Design review of a minibinder against ribosomal subunit interface protein

The target is the ribosomal subunit interface protein from an unclassified member of the Parcubacteria group.

Target sequence: MVIKLKGTQLELTPAIEQYVRQKLDSVRRLIVRIDASNVAEADVEIERTTRHHRRGLVYRAEINLALPKELLRAEALSEDIRLAVNEATEELRRQIKKYKAKLETQFRQARKINT

Starting binder sequence: SELEQMERNARGQLKYVQELARNLAKFEAFGRVSPRTIEGFRQLLESKKRQYAEMVRAYEAAQ

This is the structural model for those sequences.
Amino acid sequence: MVIKLKGTQLELTPAIEQYVRQKLDSVRRLIVRIDASNVAEADVEIERTTRHHRRGLVYRAEINLALPKELLRAEALSEDIRLAVNEATEELRRQIKKYKAKLETQFRQARKINT
Amino acid sequence: SELEQMERNARGQLKYVQELARNLAKFEAFGRVSPRTIEGFRQLLESKKRQYAEMVRAYEAAQ
Repeated sequence: MVIKLKGTQLELTPAIEQYVRQKLDSVRRLIVRIDASNVAEADVEIERTTRHHRRGLVYRAEINLALPKELLRAEALSEDIRLAVNEATEELRRQIKKYKAKLETQFRQARKINT
Repeated sequence: SELEQMERNARGQLKYVQELARNLAKFEAFGRVSPRTIEGFRQLLESKKRQYAEMVRAYEAAQ
């Protein structure tokens, strides 16, 4: 899995970059079997928003995961960069689990055994 | 029954190939996926097309 990481209206510290890569490693492990050729891409953006009408929710994390058969997108807003990344990652993991369950159902239907 | 399983596997592989091709077209239109990743998806699609061709040949040889 290739990871692209971008900060918008903020500088990403090495500590934040490491945190993002650690969180996305949990995603990589979850998709190993559905991305056996290792061609998936995660496009991560962390943004400091300028919307003054929403105090406290100044950071947005967005993850776009390009899989061979699906594009998954998750996002989260938080007062803290790491919390935003964590929430977006957990949402993405929920979507991956749902997608894997859908694939398993399709494979079972396509591979019924005759007797 | 073995022939029927081979046929179902080939049909499943064809559906998978068609889904890969459709999704690749979506990624090309999306414009936010790197050229390297697009090429990786294209190579995967071609590999799966070859696998499908092999499955069809095996099925036909077993009839």

Every structure and effect described here is a computed prediction, not a measurement.

The first step changes binder leucine 20 to arginine in helix 1 and glycine 40 to lysine in helix 2. With these in place, the target is predicted to be engaged worse than by the start, which remains the working design. Both replacements add long, positively charged side chains, but neither binder can be placed reliably on the target, so no contact explains the decline.

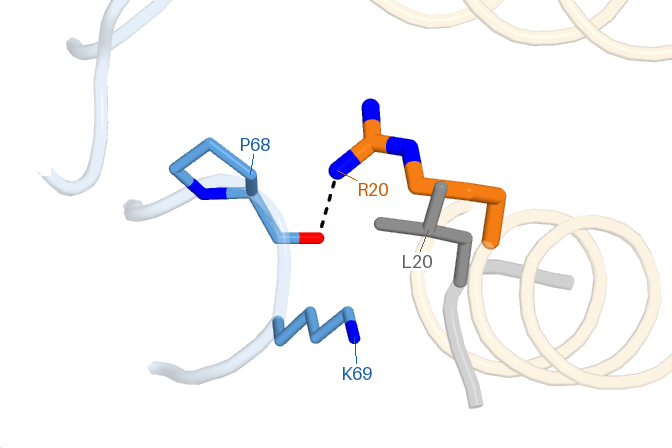
Leucine 20 to arginine, with the old side chain in gray, the new one in orange, and target Pro68 and Lys69 in blue. Dashes in these pictures mark polar contacts in a single prediction; the discussion ignores those that don't recur across predictions.

If you change glutamate 19 to alanine and phenylalanine 30 to methionine, both in helix 1, predicted binding stays about where it was. In this variant, binder Ala19 grazes target Lys69 and binder Met30 rests against target Leu71, a reasonable pairing of nonpolar side chains. The start offers no dependable contacts for comparison, and neither replacement is kept.

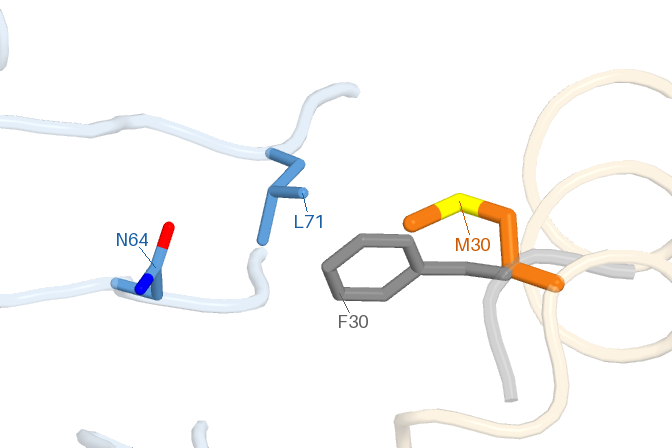
Phenylalanine 30 to methionine, with target Asn64 and Leu71.

For the variant changing phenylalanine 27 to tryptophan in helix 1, predicted affinity falls relative to the working design. The side chain stays aromatic but grows bulkier. The binder's placement is uncertain both before and after, which leaves the cause open, and Phe27 stays.

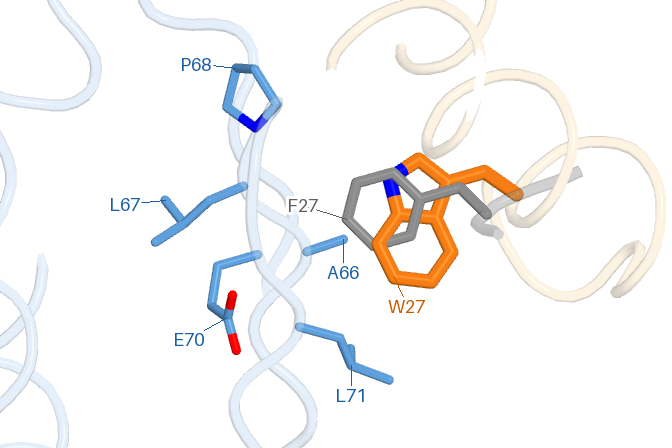
Phenylalanine 27 to tryptophan, with target Ala66, Leu67, Pro68, Glu70 and Leu71.

Under the replacement of glutamate 4 with isoleucine, early in helix 1, interaction with the target is expected to be essentially unaffected. Trading a negative charge for a branched nonpolar side chain leaves the binder still without a well-defined position on the target. The start remains the working design.

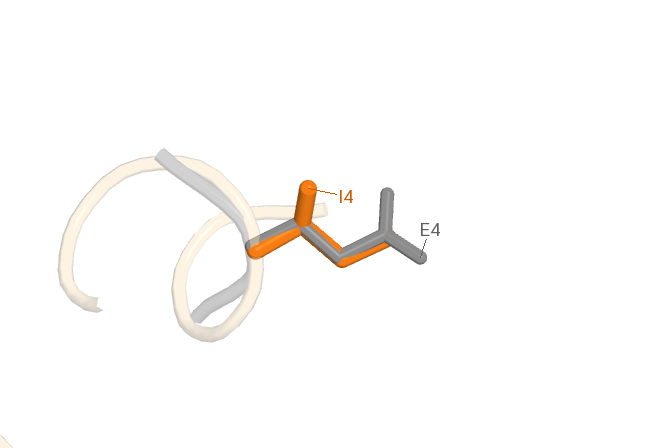
Glutamate 4 to isoleucine, with the old binder laid onto the new pose and no target residue near enough to draw.

The next step changes tyrosine 16 to histidine and leucine 20 to methionine, a turn apart on helix 1. With both in place, the target is predicted to be engaged better than by the working design, and the pair is carried forward. The previously unsettled binder now has a clear placement: its His16 hydrogen bonds to target Lys69 and lies against it, and its Met20 leans on the same lysine. A lysine offers both a polar tip and a hydrocarbon stem, which may explain why this pairing suits it, though neither replacement can be credited alone.

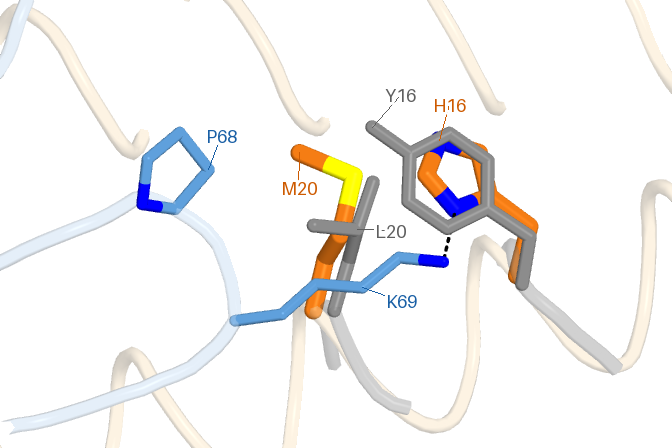
Tyrosine 16 to histidine and leucine 20 to methionine, with target Pro68 and Lys69.

If you return histidine 16 to tyrosine and change phenylalanine 27 to lysine, both in helix 1, predicted binding goes down sharply. In the working design, His16 hydrogen bonds to target Lys69, and binder Phe27 covers target Ala66, Leu67 and Leu71. The variant has no dependable placement and is dropped. A charge on that nonpolar patch is a plausible cost, but it cannot be separated from the loss of the histidine.

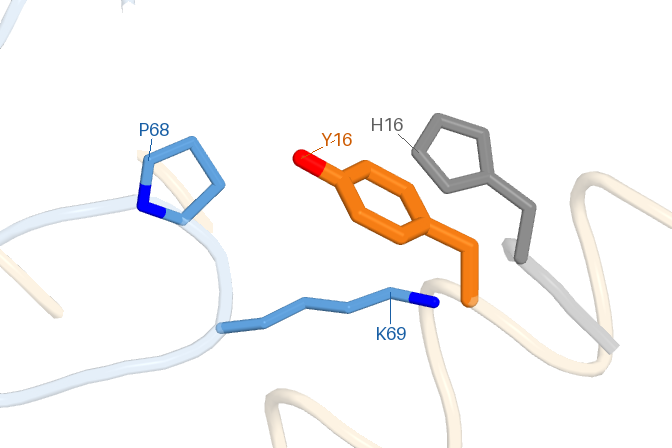
Histidine 16 to tyrosine, with target Pro68 and Lys69.

For the variant changing phenylalanine 41 to glycine in helix 2, predicted affinity falls far below that of the working design. Binder Phe41 sits against target Val39, Ala66, Leu67 and Pro68, whereas the glycine variant finds no reliable fit. Glycine has no side chain to cover this hydrophobic surface and also tends to loosen helices, and either effect could contribute. The phenylalanine stays.

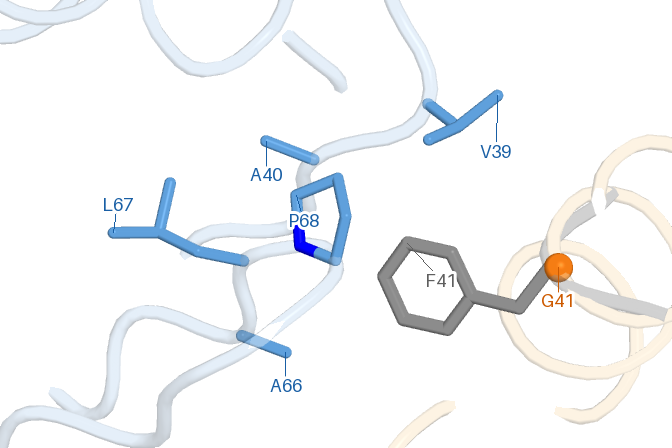
Phenylalanine 41 to glycine, laid onto the earlier design's pose, with target Val39, Ala40, Ala66, Leu67 and Pro68.

Under the change of arginine 32 to histidine, in the loop between the binder's helices, interaction is predicted to be disfavoured. Binder Arg32 forms salt bridges with target Asp43, Glu45 and Glu62, and its backbone hydrogen bonds to target Lys4. With histidine, the complex becomes uncertain. A shorter, mostly neutral side chain probably cannot serve this acidic cluster on the target's strands, and the arginine is retained.

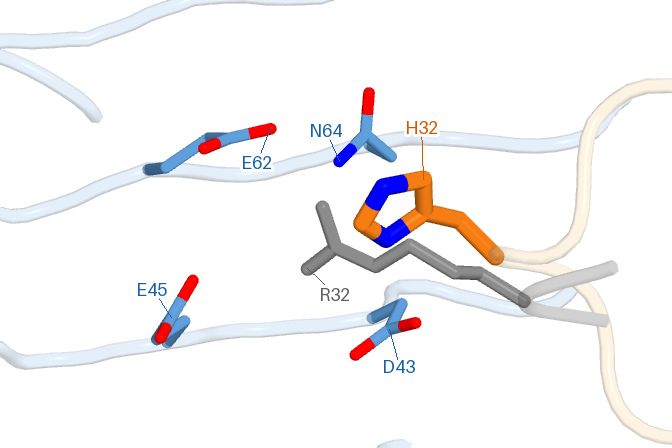
Arginine 32 to histidine, with target Asp43, Glu45, Glu62 and Asn64.

Phenylalanine 27 to tryptophan comes up again, now in a binder carrying His16 and Met20. With it in place, the target is predicted to be engaged far worse than by the working design, so it is not kept. The phenyl ring's contacts with target Ala66, Leu67 and Leu71 give way to an ill-defined complex. Since tryptophan is also hydrophobic, its extra bulk is the likelier problem.

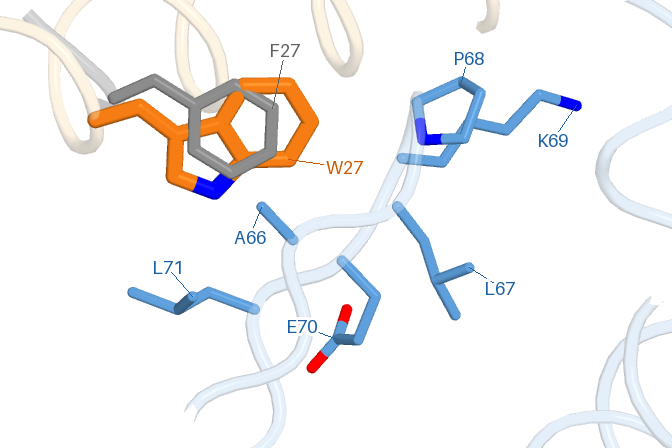
Phenylalanine 27 to tryptophan, with target residues Ala66 through Leu71.

If you change valine 33 to histidine in the loop and threonine 37 to asparagine in helix 2, predicted binding drops steeply. Binder Val33 only brushes target Lys4, Glu41 and Ala66, while binder Thr37 rests on target Glu41 and hydrogen bonds to it. The variant cannot be placed with confidence and is set aside. Histidine may crowd the loop, or asparagine may present its polar group at an unsuitable angle; this step cannot tell the two apart.

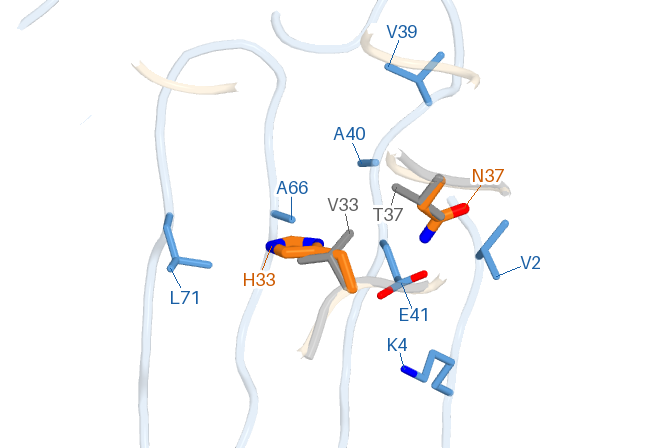
Valine 33 to histidine and threonine 37 to asparagine, laid onto the earlier design's pose, with target residues including Lys4, Glu41 and Ala66.

For the variant changing phenylalanine 27 to leucine in helix 1, predicted affinity rises greatly, and this becomes the working design. Binder Leu27 keeps the contacts with target Ala66 and Leu71 but gives up target Leu67. Elsewhere, binder Asn23 gains a hydrogen bond to the backbone of target Glu70, and binder Phe41 reaches target Ala40. A smaller nonpolar side chain may let its neighbours settle closer, a reading that also fits the losses with tryptophan.

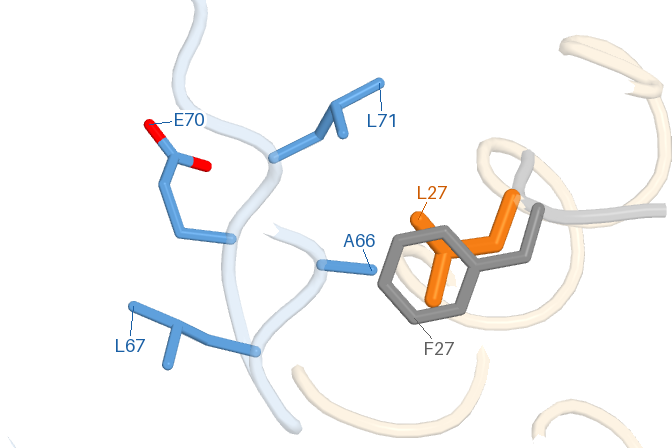
Phenylalanine 27 to leucine, with target Ala66, Leu67, Glu70 and Leu71.

Under the changes of asparagine 23 to lysine in helix 1 and arginine 32 to lysine in the loop, interaction is predicted to be strongly disfavoured. Binder Asn23 hydrogen bonds to the backbone of target Leu67, Pro68 and Glu70, while binder Arg32 here pairs with target Glu62 and bonds through its backbone to target Lys4. The variant loses its clear placement and is discarded. Lysine reproduces neither the compact amide nor arginine's broad charged group, so either replacement could be responsible.

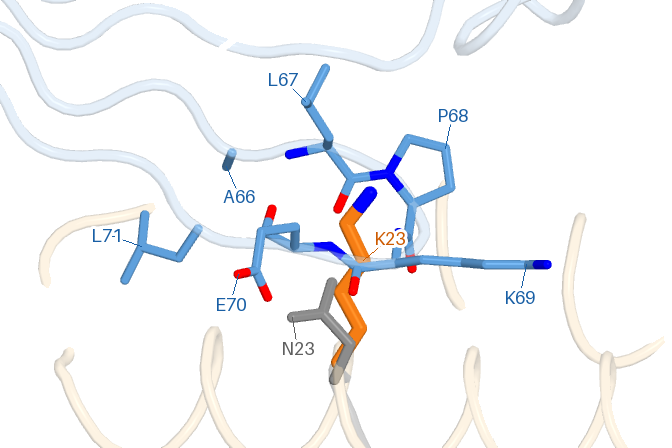
Asparagine 23 to lysine, laid onto the earlier design's pose, with target residues Ala66 through Leu71.

With serine 34 changed to histidine in the binder's loop, the target is predicted to be engaged far worse than by the working design. The serine hydrogen bonds to target Glu41 through both backbone and side chain, whereas the histidine variant has no trustworthy placement. A small hydroxyl probably allows a close grip on the glutamate that a ring would disrupt. The serine stays.

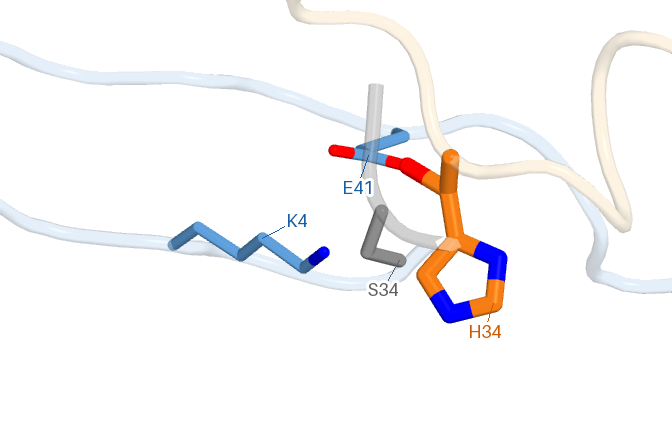
Serine 34 to histidine, with target Lys4 and Glu41.

If you change phenylalanine 41 to methionine in helix 2, predicted binding goes up by a wide margin, and the replacement is carried forward. Binder Met41 still covers target Val39, Ala66, Leu67 and Pro68, though no longer Ala40, and binder Lys26 gains a salt bridge with target Glu70. Methionine supplies the nonpolar surface that glycine lacks, and its flexibility may let the binder seat itself better than a rigid ring does.

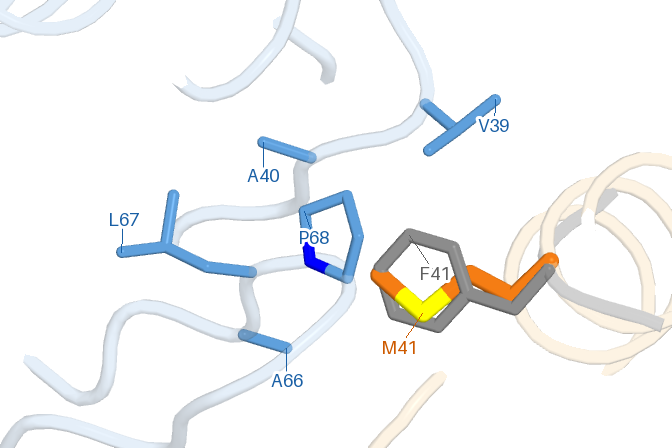
Phenylalanine 41 to methionine, with target Val39, Ala40, Ala66, Leu67 and Pro68.

For the variant changing lysine 26 to valine in helix 1, predicted affinity falls a long way. Binder Lys26 both pairs with target Glu70 and lies along target Leu71, and with valine the binder's position is unresolved. Valine is short, uncharged and less at home in a helix, so it probably replaces neither role well. The working design keeps its lysine.

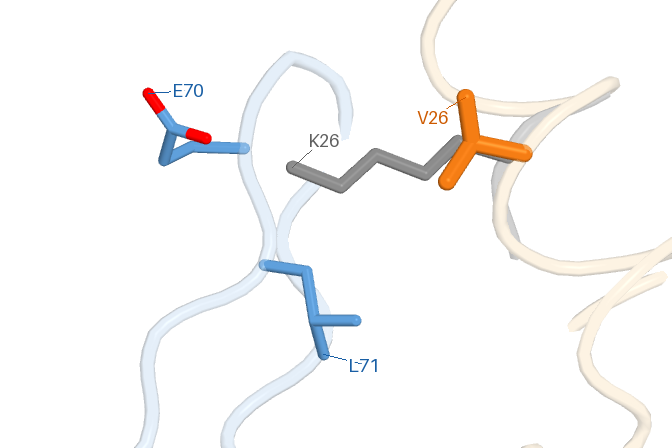
Lysine 26 to valine, laid onto the earlier design's pose, with target Glu70 and Leu71.

Under the change of methionine 41 to tryptophan in helix 2, interaction is expected to be heavily disfavoured, and the methionine is retained. Binder Trp41 still meets target Val39, Leu67 and Pro68, but exchanges target Ala66 for Ala40. Binder Met20 picks up target Pro68, and binder Asn23 adds a hydrogen bond to the backbone of target Leu71. Against that, binder Lys26 loses target Glu70 and Leu71, and binder Leu44 loses target Ser37. The large ring seems to shift the binder at a cost the new contacts do not repay.

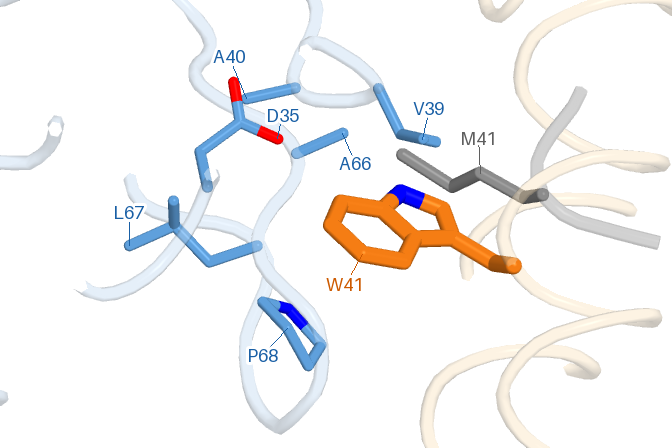
Methionine 41 to tryptophan, with target Asp35, Val39, Ala40, Ala66, Leu67 and Pro68.

Another step changes asparagine 23 to arginine in helix 1 and threonine 37 to lysine in helix 2. With these in place, the target is predicted to be engaged far worse, and neither is kept. In the working design, Asn23 bonds to the target backbone around Pro68, and binder Thr37 to target Glu41. The variant has no convincing fit. Long charged side chains may overshoot where short polar ones fit closely, even with a glutamate nearby, although each one's share is unknown.

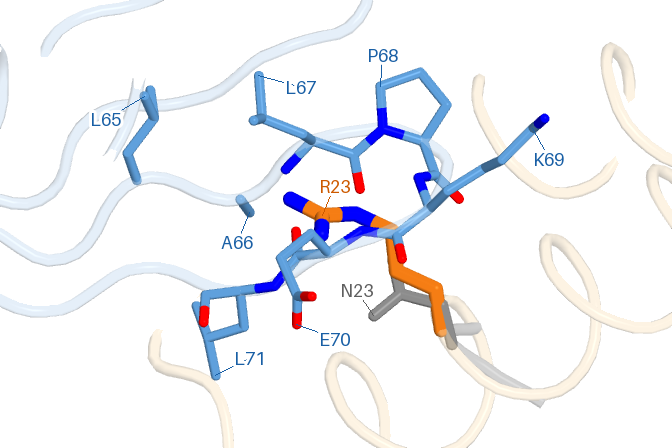
Asparagine 23 to arginine, laid onto the earlier design's pose, with target residues Leu65 through Leu71.

If you change alanine 25 to glutamate in helix 1, predicted binding stays roughly level. Neither side chain makes lasting contact with the target, which probably explains why the added charge is tolerated. Binder Arg8 picks up a contact with target Asn114 without evident benefit, and the replacement is not carried forward.

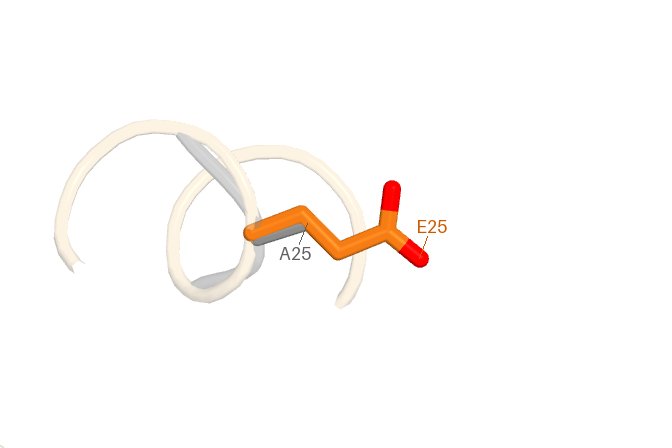
Alanine 25 to glutamate, with no target residue near enough to draw.

The best design overall combines tyrosine 16 to histidine, leucine 20 to methionine, phenylalanine 27 to leucine and phenylalanine 41 to methionine. It is predicted to bind far better than the start, and its interface is modelled with confidence.

Final binder sequence: SELEQMERNARGQLKHVQEMARNLAKLEAFGRVSPRTIEGMRQLLESKKRQYAEMVRAYEAAQ

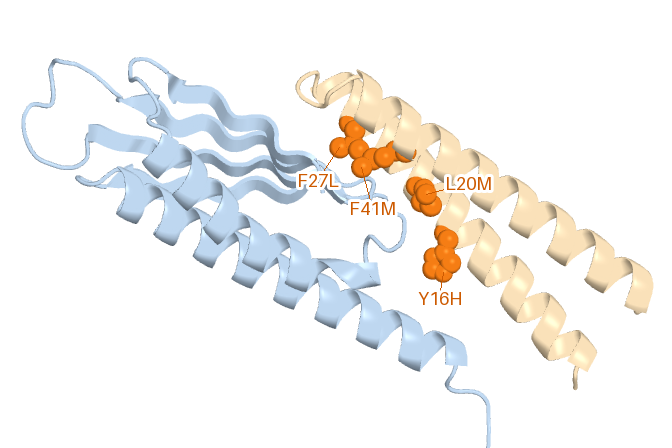
The whole final complex, with the target in pale blue, the binder in pale orange and the side chains that differ from the start as orange spheres.

Above all, the predictions favour medium-sized, nonaromatic hydrophobic side chains over the target's nonpolar patch: binder Leu27 against target Ala66 and Leu71, and binder Met41 against target Val39, Ala66, Leu67 and Pro68. At both positions phenylalanine fares less well, and tryptophan is disfavoured too. Binder Phe30, Val33 and Leu44 extend this packing, though none is tested alone.

Around that patch, the predictions favour polar groups of matching reach. Binder His16 and Met20, supported only as a pair, meet target Lys69, which also forms a salt bridge with binder Glu19. Long positive side chains suit the acidic sites, with binder Lys26 at target Glu70 and binder Arg32 at target Asp43 and Glu62. Short hydrogen-bonding residues suit the close approaches, with binder Ser34 and Thr37 at target Glu41 and binder Asn23 at the target backbone around Pro68, although the evidence for Asn23 and Thr37 comes only from paired replacements.

The predictions argue against tryptophan at binder positions 27 and 41, glycine at 41, giving up the positive charge at 26 or 32, and bulkier residues in place of the short polar ones. They favour a snug nonpolar core that leaves the surrounding hydrogen bonds and salt bridges within reach.